# An antibody Fv against a Bacteroidales DUF3791 domain-containing protein

Target sequence: MDKEETKNKAEYFVAIISEFAKRKNLTDKQAYRYLKRYKAIELIDRFYGVMHTQSFRDVINDLITFCQRQGGALV

Starting Fv sequence: VH: EVQLVQSGAEVKKPGASVKVSCKASGYTLTFDLTHWVRQAPGQGLEWIGYIVPSNGETTYRRKFQGRVTMTADTSTSTVYMELSSLRSEDTAVYYCARIDFFVSLGALPYWGQGTLVTVSS VL: DVQVTQSPSSLSASVGDRVTITCRSSQSLLSIYGKNYLSWYLHKPGKAPQLLIYEASNRLSGVPDRFSGSGSGTDFTLTISSLQPEDFATYYCQQGLTLRLTFGQGTKVEIK

Predicted complex (target, then binder):
């Protein structure tokens, strides 16, 4: 992955964590810890190339579904 | 349960095109994707590429770039793989396959039944 | 591009034999998340490939326990502890380090 793509990926991570936090009324730190605990950080890292072309709403809905099925509880 | 059902066998002449369909029973996540893999007689498994059905994005193995086109019809949960300028060495069984996000992100537990494409003069 | 190479290309064995197949990758398949993205498949003519082992050592549900996988990084092994009549087939390793997949050339296990 070249330097510009690495930067874009990092910016995408920050944006996704922030949007997840907003959606679930969490701090960014709480959102990151939750996503990491339920293996979503690896999912985002691996699927960045396909995820970043999707709407944030769809990706956040997918992340909620994924985390719940991994055993996470979200209200 | 993911099920993948492919279109039937095809016989083609060199220079023609073939379009194989793969109907999925459903998608788990909006960024879900479908891989295509083939096996020529006496040869191993060969990855062709993948398509993301939700937005039509594709990635092809370089060997097939320019001859393969993958498309999706989300209304029917069907993806298509079209291979053009067929040669005798394209004779193979063509498979669609998918990951299970809840098993492994790198393995293919779900496969279509295969579609035999025969290219002969 | 990540290359994977299997050894041997073929082998002859009898029912009850212990069979070992190796797979070597041109790059480490160990992710920063601690997973080895190496899978093993069984393939018989006229049937779709069947996933046996994922992430180097995890047996897919429903796969008999005579199949085991081991290894990490670049070197991986599939072991069949006691070969059964239904196990005569071609076996493939597959790397999935990225979404661009690569299969080994295959190992044909034949009746002796």
């Amino acid at each position: 992955m070249d330097k510009e793509e690495t930067k874009n990926k990092a910016e995408y991570f920050v944006a996704i964590i922030s949007e997840f936090a907003k959606r679930k009324n969490l701090t960014d730190k709480q959102a990151y810890r939750y996503l990491k605990r339920y293996k979503a950080i690896e999912l985002i890292d691996r699927f960045y190339g396909v995820m970043h072309t999707q709407s944030f709403r769809d990706v956040i809905n997918d992340l909620i579904t994924f985390c719940q099925r991994q055993g996470g509880a979200l209200v | 349960e993911v099920q993948l059902v492919q279109s039937g066998a095809e016989v083609k002449k060199p220079g023609a095109s073939v379009k194989v369909s793969c109907k999925a029973s459903g998608y788990t996540l909006t960024f879900d994707l479908t891989h295509w893999v083939r096996q020529a007689p006496g040869q191993g498994l060969e990855w062709i590429g993948y398509i993301v059905p939700s937005n039509g994005e594709t990635t092809y193995r370089r060997k097939f770039q320019g001859r393969v086109t993958m498309t999706a019809d989300t209304s029917t949960s069907t993806v298509y793989m079209e291979l053009s300028s067929l040669r005798s060495e394209d004779t193979a069984v063509y498979y669609c396959a998918r990951i299970d996000f809840f098993v492994s992100l790198g393995a293919l537990p779900y496969w279509g039944q295969g579609t035999l494409v025969t290219v002969s003069s | 591009d990540v290359q994977v190479t299997q050894s041997p290309s073929s082998l002859s064995a009898s029912v009850g034999d212990r069979v070992t197949i190796t797979c070597r990758s041109s790059q480490s398949l160990l992710s920063i998340y601690g997973k080895n993205y190496l899978s093993w498949y069984l393939h018989k003519p006229g049937k779709a490939p069947q996933l046996l082992i994922y992430e180097a050592s995890n047996r897919l549900s429903g796969v008999p326990d005579r199949f085991s996988g081991s290894g990490s990084g670049t070197d991986f092994t599939l072991t069949i502890s006691s070969l059964q009549p239904e196990d005569f087939a071609t076996y493939y390793c597959q790397q999935g380090l990225t979404l661009r997949l690569t299969f080994g050339q295959g190992t044909k296990v034949e009746i002796k």

The site on this DUF3791 domain-containing protein is mostly helical. Its hydrophobic residues, including Leu43, Phe47, Val50, Met51 and Phe66, lie among polar ones such as Glu42, Arg46, Gln54 and Asp62.

The prefixes H: and L: mark the binder's heavy and light chains, target residues have no prefix, and numbering is sequential along each chain. All structures and binding effects here are computed, not measured.

## CDR-H1, CDR-H2 and CDR-L3

Q: In CDR-H1, H:Leu29 rests against Asp62. Does H:Leu29Phe improve predicted binding over the starting design?

A: Yes, predicted binding goes up, and this becomes the best design so far. The ring keeps the Asp62 contact and reaches Thr65 and Phe66, probably covering more of the helix than leucine can.

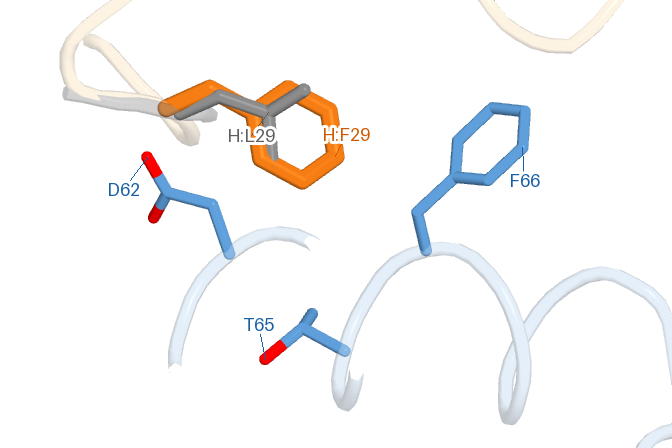
H:Leu29Phe beside Asp62, Thr65 and Phe66, with the old side chain gray, the new one orange and target residues blue. In every panel, a dashed line is a polar contact in that particular model; the discussion ignores those that don't recur across predictions.

Q: In CDR-H2, H:Val52 touches Val50. Is H:Val52Trp harmful or helpful to the complex?

A: Harmful, by prediction, so valine stays. Tryptophan touches Gly49 as well as Val50, but H:Thr30 and H:Ser54 lose their hydrogen bonds to Gln54. Its bulk may displace these neighbours.

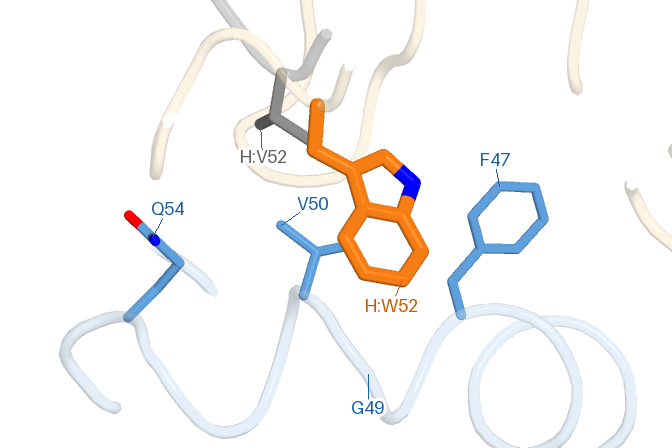
H:Val52Trp with Phe47, Gly49, Val50 and Gln54.

Q: In CDR-L3, L:Leu99 lies against Arg46 and Phe47. What happens to affinity with L:Leu99Phe?

A: Predicted affinity falls sharply, and leucine is kept. The variant cannot be placed reliably on the target, so no contacts explain the loss. A rigid ring may fit poorly here.

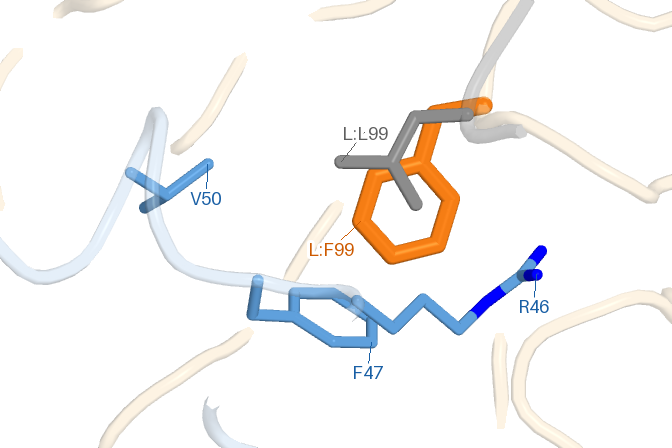
L:Leu99Phe laid onto the earlier design's pose, with Arg46, Phe47 and Val50.

## The heavy chain around Val50, Met51 and Asp62

Q: In CDR-H1, H:Phe31 contacts Leu43, Met51 and Asp62. Does H:Phe31Ile make the Fv bind better?

A: No, it is predicted to bind far worse and is dropped. No dependable binding arrangement emerges. Isoleucine is also hydrophobic, which suggests that the ring's shape and reach matter.

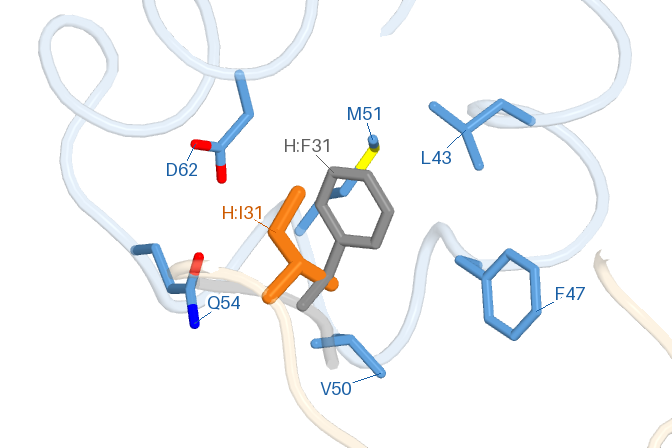
H:Phe31Ile with Leu43, Phe47, Val50, Met51, Gln54 and Asp62.

Q: Is H:Val52Ser, which replaces the valine next to Val50, harmful or helpful?

A: Very harmful in the prediction, so valine remains. Serine only grazes Val50 and Gln54, and the backbone hydrogen bonds from H:Thr30 to Gln54 and L:Thr98 to Arg46 disappear. A hydroxyl is probably a poor partner for nonpolar Val50.

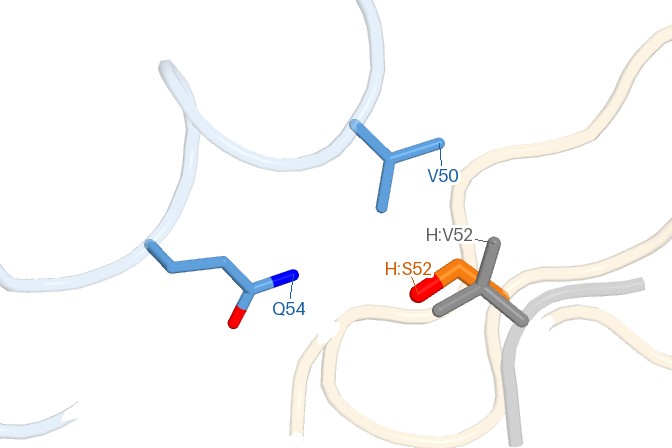
H:Val52Ser with Val50 and Gln54.

Q: H:Phe29 meets Asp62, Thr65 and Phe66, while H:Phe31 meets Leu43, Met51 and Asp62. What happens to affinity with H:Phe29Arg + H:Phe31Asn?

A: Computed affinity falls steeply, and both phenylalanines stay. The variant's placement is uncertain. Polar side chains likely suit this largely hydrophobic patch poorly, despite the nearby Asp62, but neither mutation can be blamed alone.

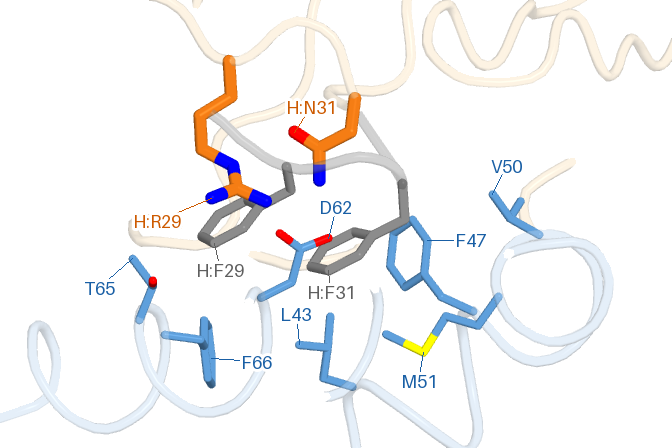
H:Phe29Arg + H:Phe31Asn laid onto the earlier design's pose, with Leu43, Met51, Asp62, Thr65 and Phe66.

Q: Does H:Phe31Tyr, which adds a hydroxyl to the ring touching Leu43, Met51 and Asp62, improve binding?

A: No, modelled binding is much weaker, and phenylalanine is retained. There is no trustworthy structure to inspect, but the hydroxyl may crowd the site or be buried without a partner.

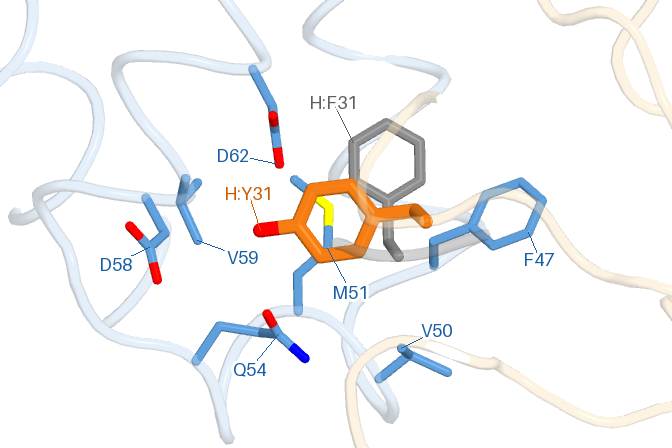
H:Phe31Tyr with Phe47, Val50, Met51, Gln54, Asp58, Val59 and Asp62.

## The light chain around Glu42 and Arg46

Q: Is L:Leu99Tyr, at the leucine touching Arg46 and Phe47, harmful or helpful?

A: It is predicted to be very harmful and is set aside. The Fv sits differently on the target, with the tyrosine against Thr6 and Lys7. Together with the phenylalanine variant, this suggests that the original position accommodates aromatic rings badly.

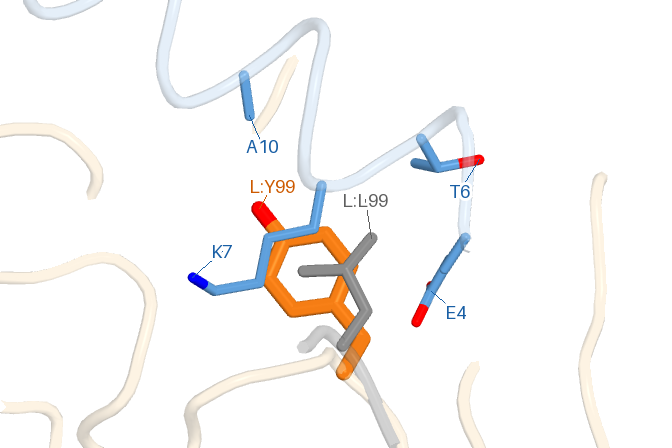
L:Leu99Tyr, with the old binder laid onto the new pose, beside Glu4, Thr6, Lys7 and Ala10.

Q: In CDR-L3, L:Thr98 makes a backbone hydrogen bond to Arg46. What happens to affinity with L:Thr98Ser?

A: Predicted affinity holds about steady, and the best design so far is unchanged. Serine makes the same bond, which presumably has no need of threonine's methyl group.

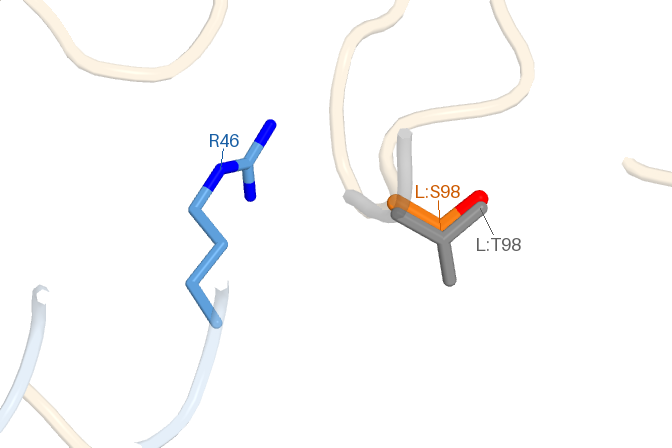
L:Thr98Ser with Arg46.

Q: In CDR-L1, L:Lys35 forms a salt bridge with Glu42 but lies near the positive Lys39. In CDR-L3, L:Leu97 has a backbone hydrogen bond to Arg46. Does L:Lys35Thr + L:Leu97Tyr improve binding?

A: Yes, computed binding goes up, and both mutations join the best design so far. L:Thr35 and L:Ser31 now hydrogen-bond to Glu42, while L:Tyr97 keeps the backbone bond. Less repulsion from Lys39 may contribute, though neither mutation is tested alone.

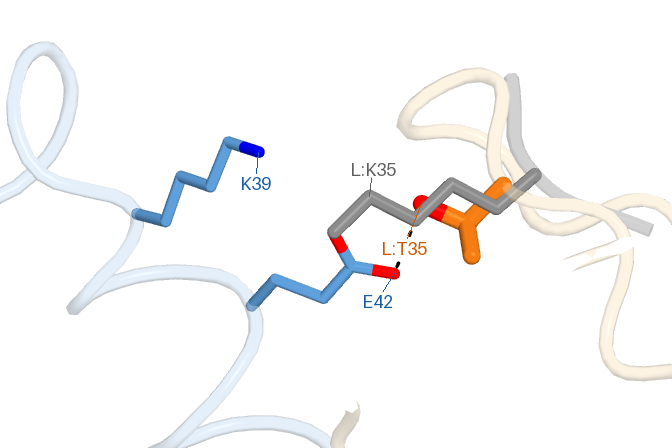
L:Lys35Thr with Lys39 and Glu42.

## CDR-H3 and the neighbouring heavy-chain loops

Q: H:Phe29 touches Asp62, Thr65 and Phe66, and H:Phe101 in CDR-H3 touches Leu43, Phe47 and Phe66. Is H:Phe29Leu + H:Phe101Leu harmful or helpful?

A: Strongly harmful to predicted binding, so neither is kept. H:Leu29 reaches only Asp62, while H:Leu101 retains the ring's partners. Undoing the earlier gain at H:29 probably explains some of the loss, and the share due to H:101 is unknown.

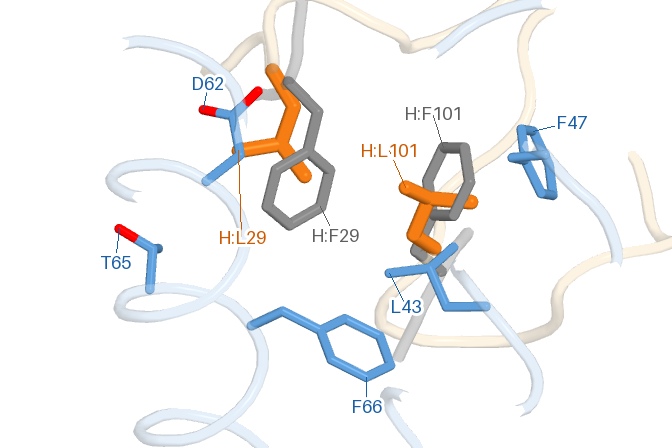
H:Phe29Leu + H:Phe101Leu with Leu43, Phe47, Asp62, Thr65 and Phe66.

Q: In CDR-H3, H:Leu105 contacts Glu42, Leu43 and Arg46, with a backbone hydrogen bond to Arg46. What happens to affinity with H:Leu105Val?

A: Expected affinity stays about level, and leucine remains. Valine lies against Arg46 and Phe47 without that bond. H:Phe31 and H:Ile99 gain contact with Phe47, perhaps offsetting the losses.

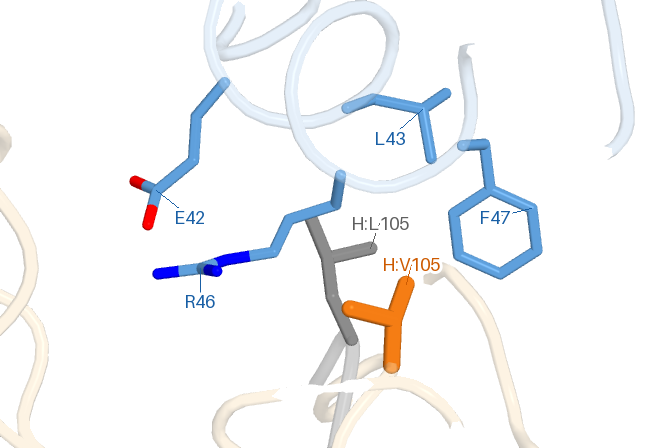
H:Leu105Val with Glu42, Leu43, Arg46 and Phe47.

Q: In CDR-H1, H:Thr30 touches Asp58 and hydrogen-bonds to Gln54 and Asp62. Does H:Thr30Ser improve binding?

A: No, predicted binding stays about the same, so threonine is kept. Serine loses the Asp58 contact and touches Gln54 without bonding to it. Its backbone and hydroxyl still bond to Asp62, which may be enough.

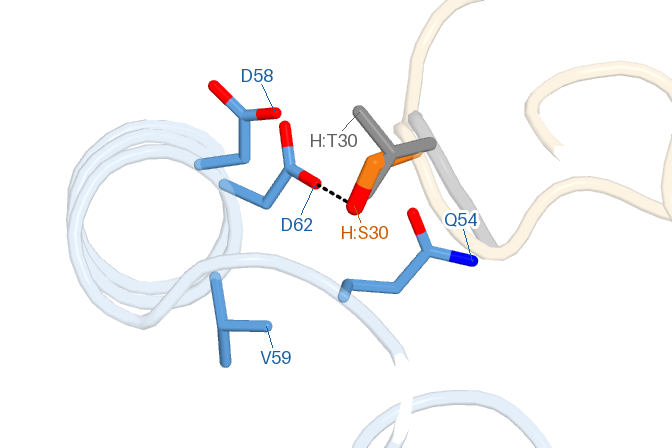
H:Thr30Ser with Gln54, Asp58, Val59 and Asp62.

Q: Is H:Val52Met, which lengthens the side chain touching Val50, harmful or helpful?

A: Harmful, as modelled, and it is not carried forward. Methionine reaches Val50 and Gln54, but H:Thr30 loses its backbone bond to Gln54. As with tryptophan, space seems limited.

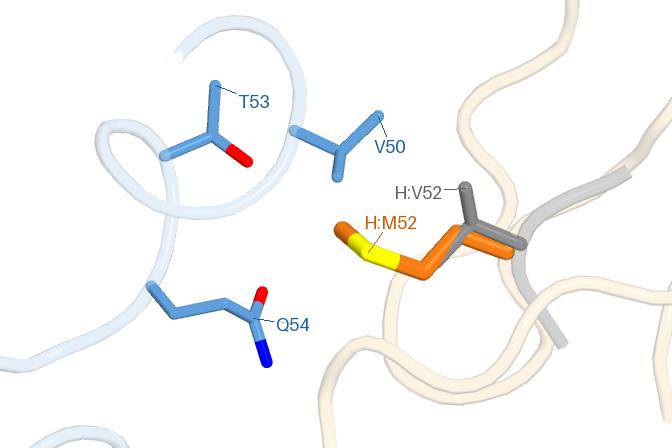
H:Val52Met with Val50, Thr53 and Gln54.

Q: What happens to affinity when H:Val52Ala shortens the side chain touching Val50?

A: Predicted affinity rises, and the mutation is kept. Alanine still touches Val50. H:Tyr27 gains a hydrogen bond to Asp62 and H:Thr30 settles against Gln54 and Val59, although H:Thr30 and H:Glu57 lose hydrogen bonds. A methyl group may let the loops fit better while preserving the nonpolar character that serine lacks.

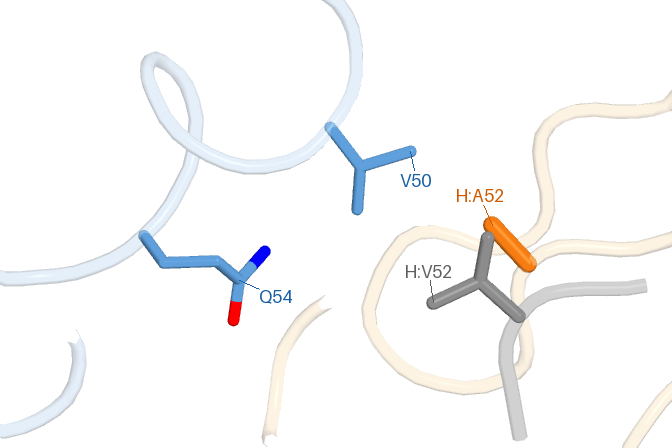
H:Val52Ala with Val50 and Gln54.

## The whole interface

The best design overall carries H:Leu29Phe + H:Val52Ala + L:Lys35Thr + L:Leu97Tyr. It is predicted to bind far better than the start, and its interface is modelled with confidence.

Final Fv sequence: VH: EVQLVQSGAEVKKPGASVKVSCKASGYTFTFDLTHWVRQAPGQGLEWIGYIAPSNGETTYRRKFQGRVTMTADTSTSTVYMELSSLRSEDTAVYYCARIDFFVSLGALPYWGQGTLVTVSS VL: DVQVTQSPSSLSASVGDRVTITCRSSQSLLSIYGTNYLSWYLHKPGKAPQLLIYEASNRLSGVPDRFSGSGSGTDFTLTISSLQPEDFATYYCQQGYTLRLTFGQGTKVEIK

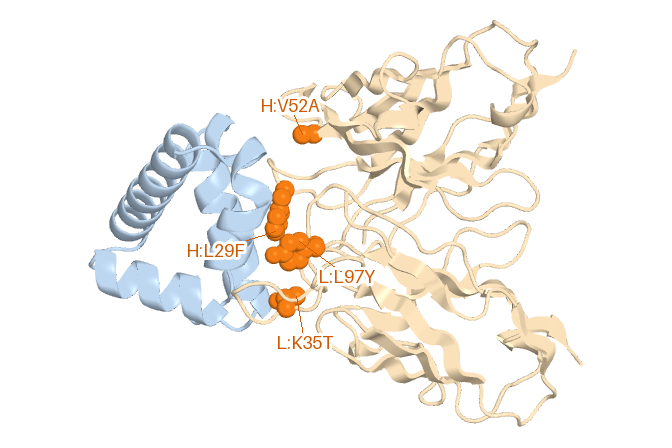
The final complex, with the target pale blue, the binder pale orange and side chains that differ from the start as orange spheres.

The predictions favor an aromatic heavy-chain core: phenylalanine at H:29 against Asp62 and Phe66, and at H:31 against Leu43, Phe47, Val50 and Met51. H:Phe101 and H:Phe102 extend this core, though their separate contributions are untested. Beside it, the preferred side chains are small and nonpolar at H:52, and leucine at L:99.

Around the core, the favored design hydrogen-bonds to Asp62 through CDR-H1, to Thr53 and Gln54 through CDR-H2, to Glu42 and Asp45 through CDR-L1, and to Arg46 through the CDR-L3 backbone. L:Thr35 and L:Tyr97 are favored as a pair, possibly because a neutral residue suits the approach to Lys39. Serine at H:30 or L:98 and valine at H:105 are tolerated.

The predictions argue against isoleucine or tyrosine at H:31, polar replacements for both CDR-H1 phenylalanines, leucine at both H:29 and H:101, bulky or polar residues at H:52, and aromatic rings at L:99.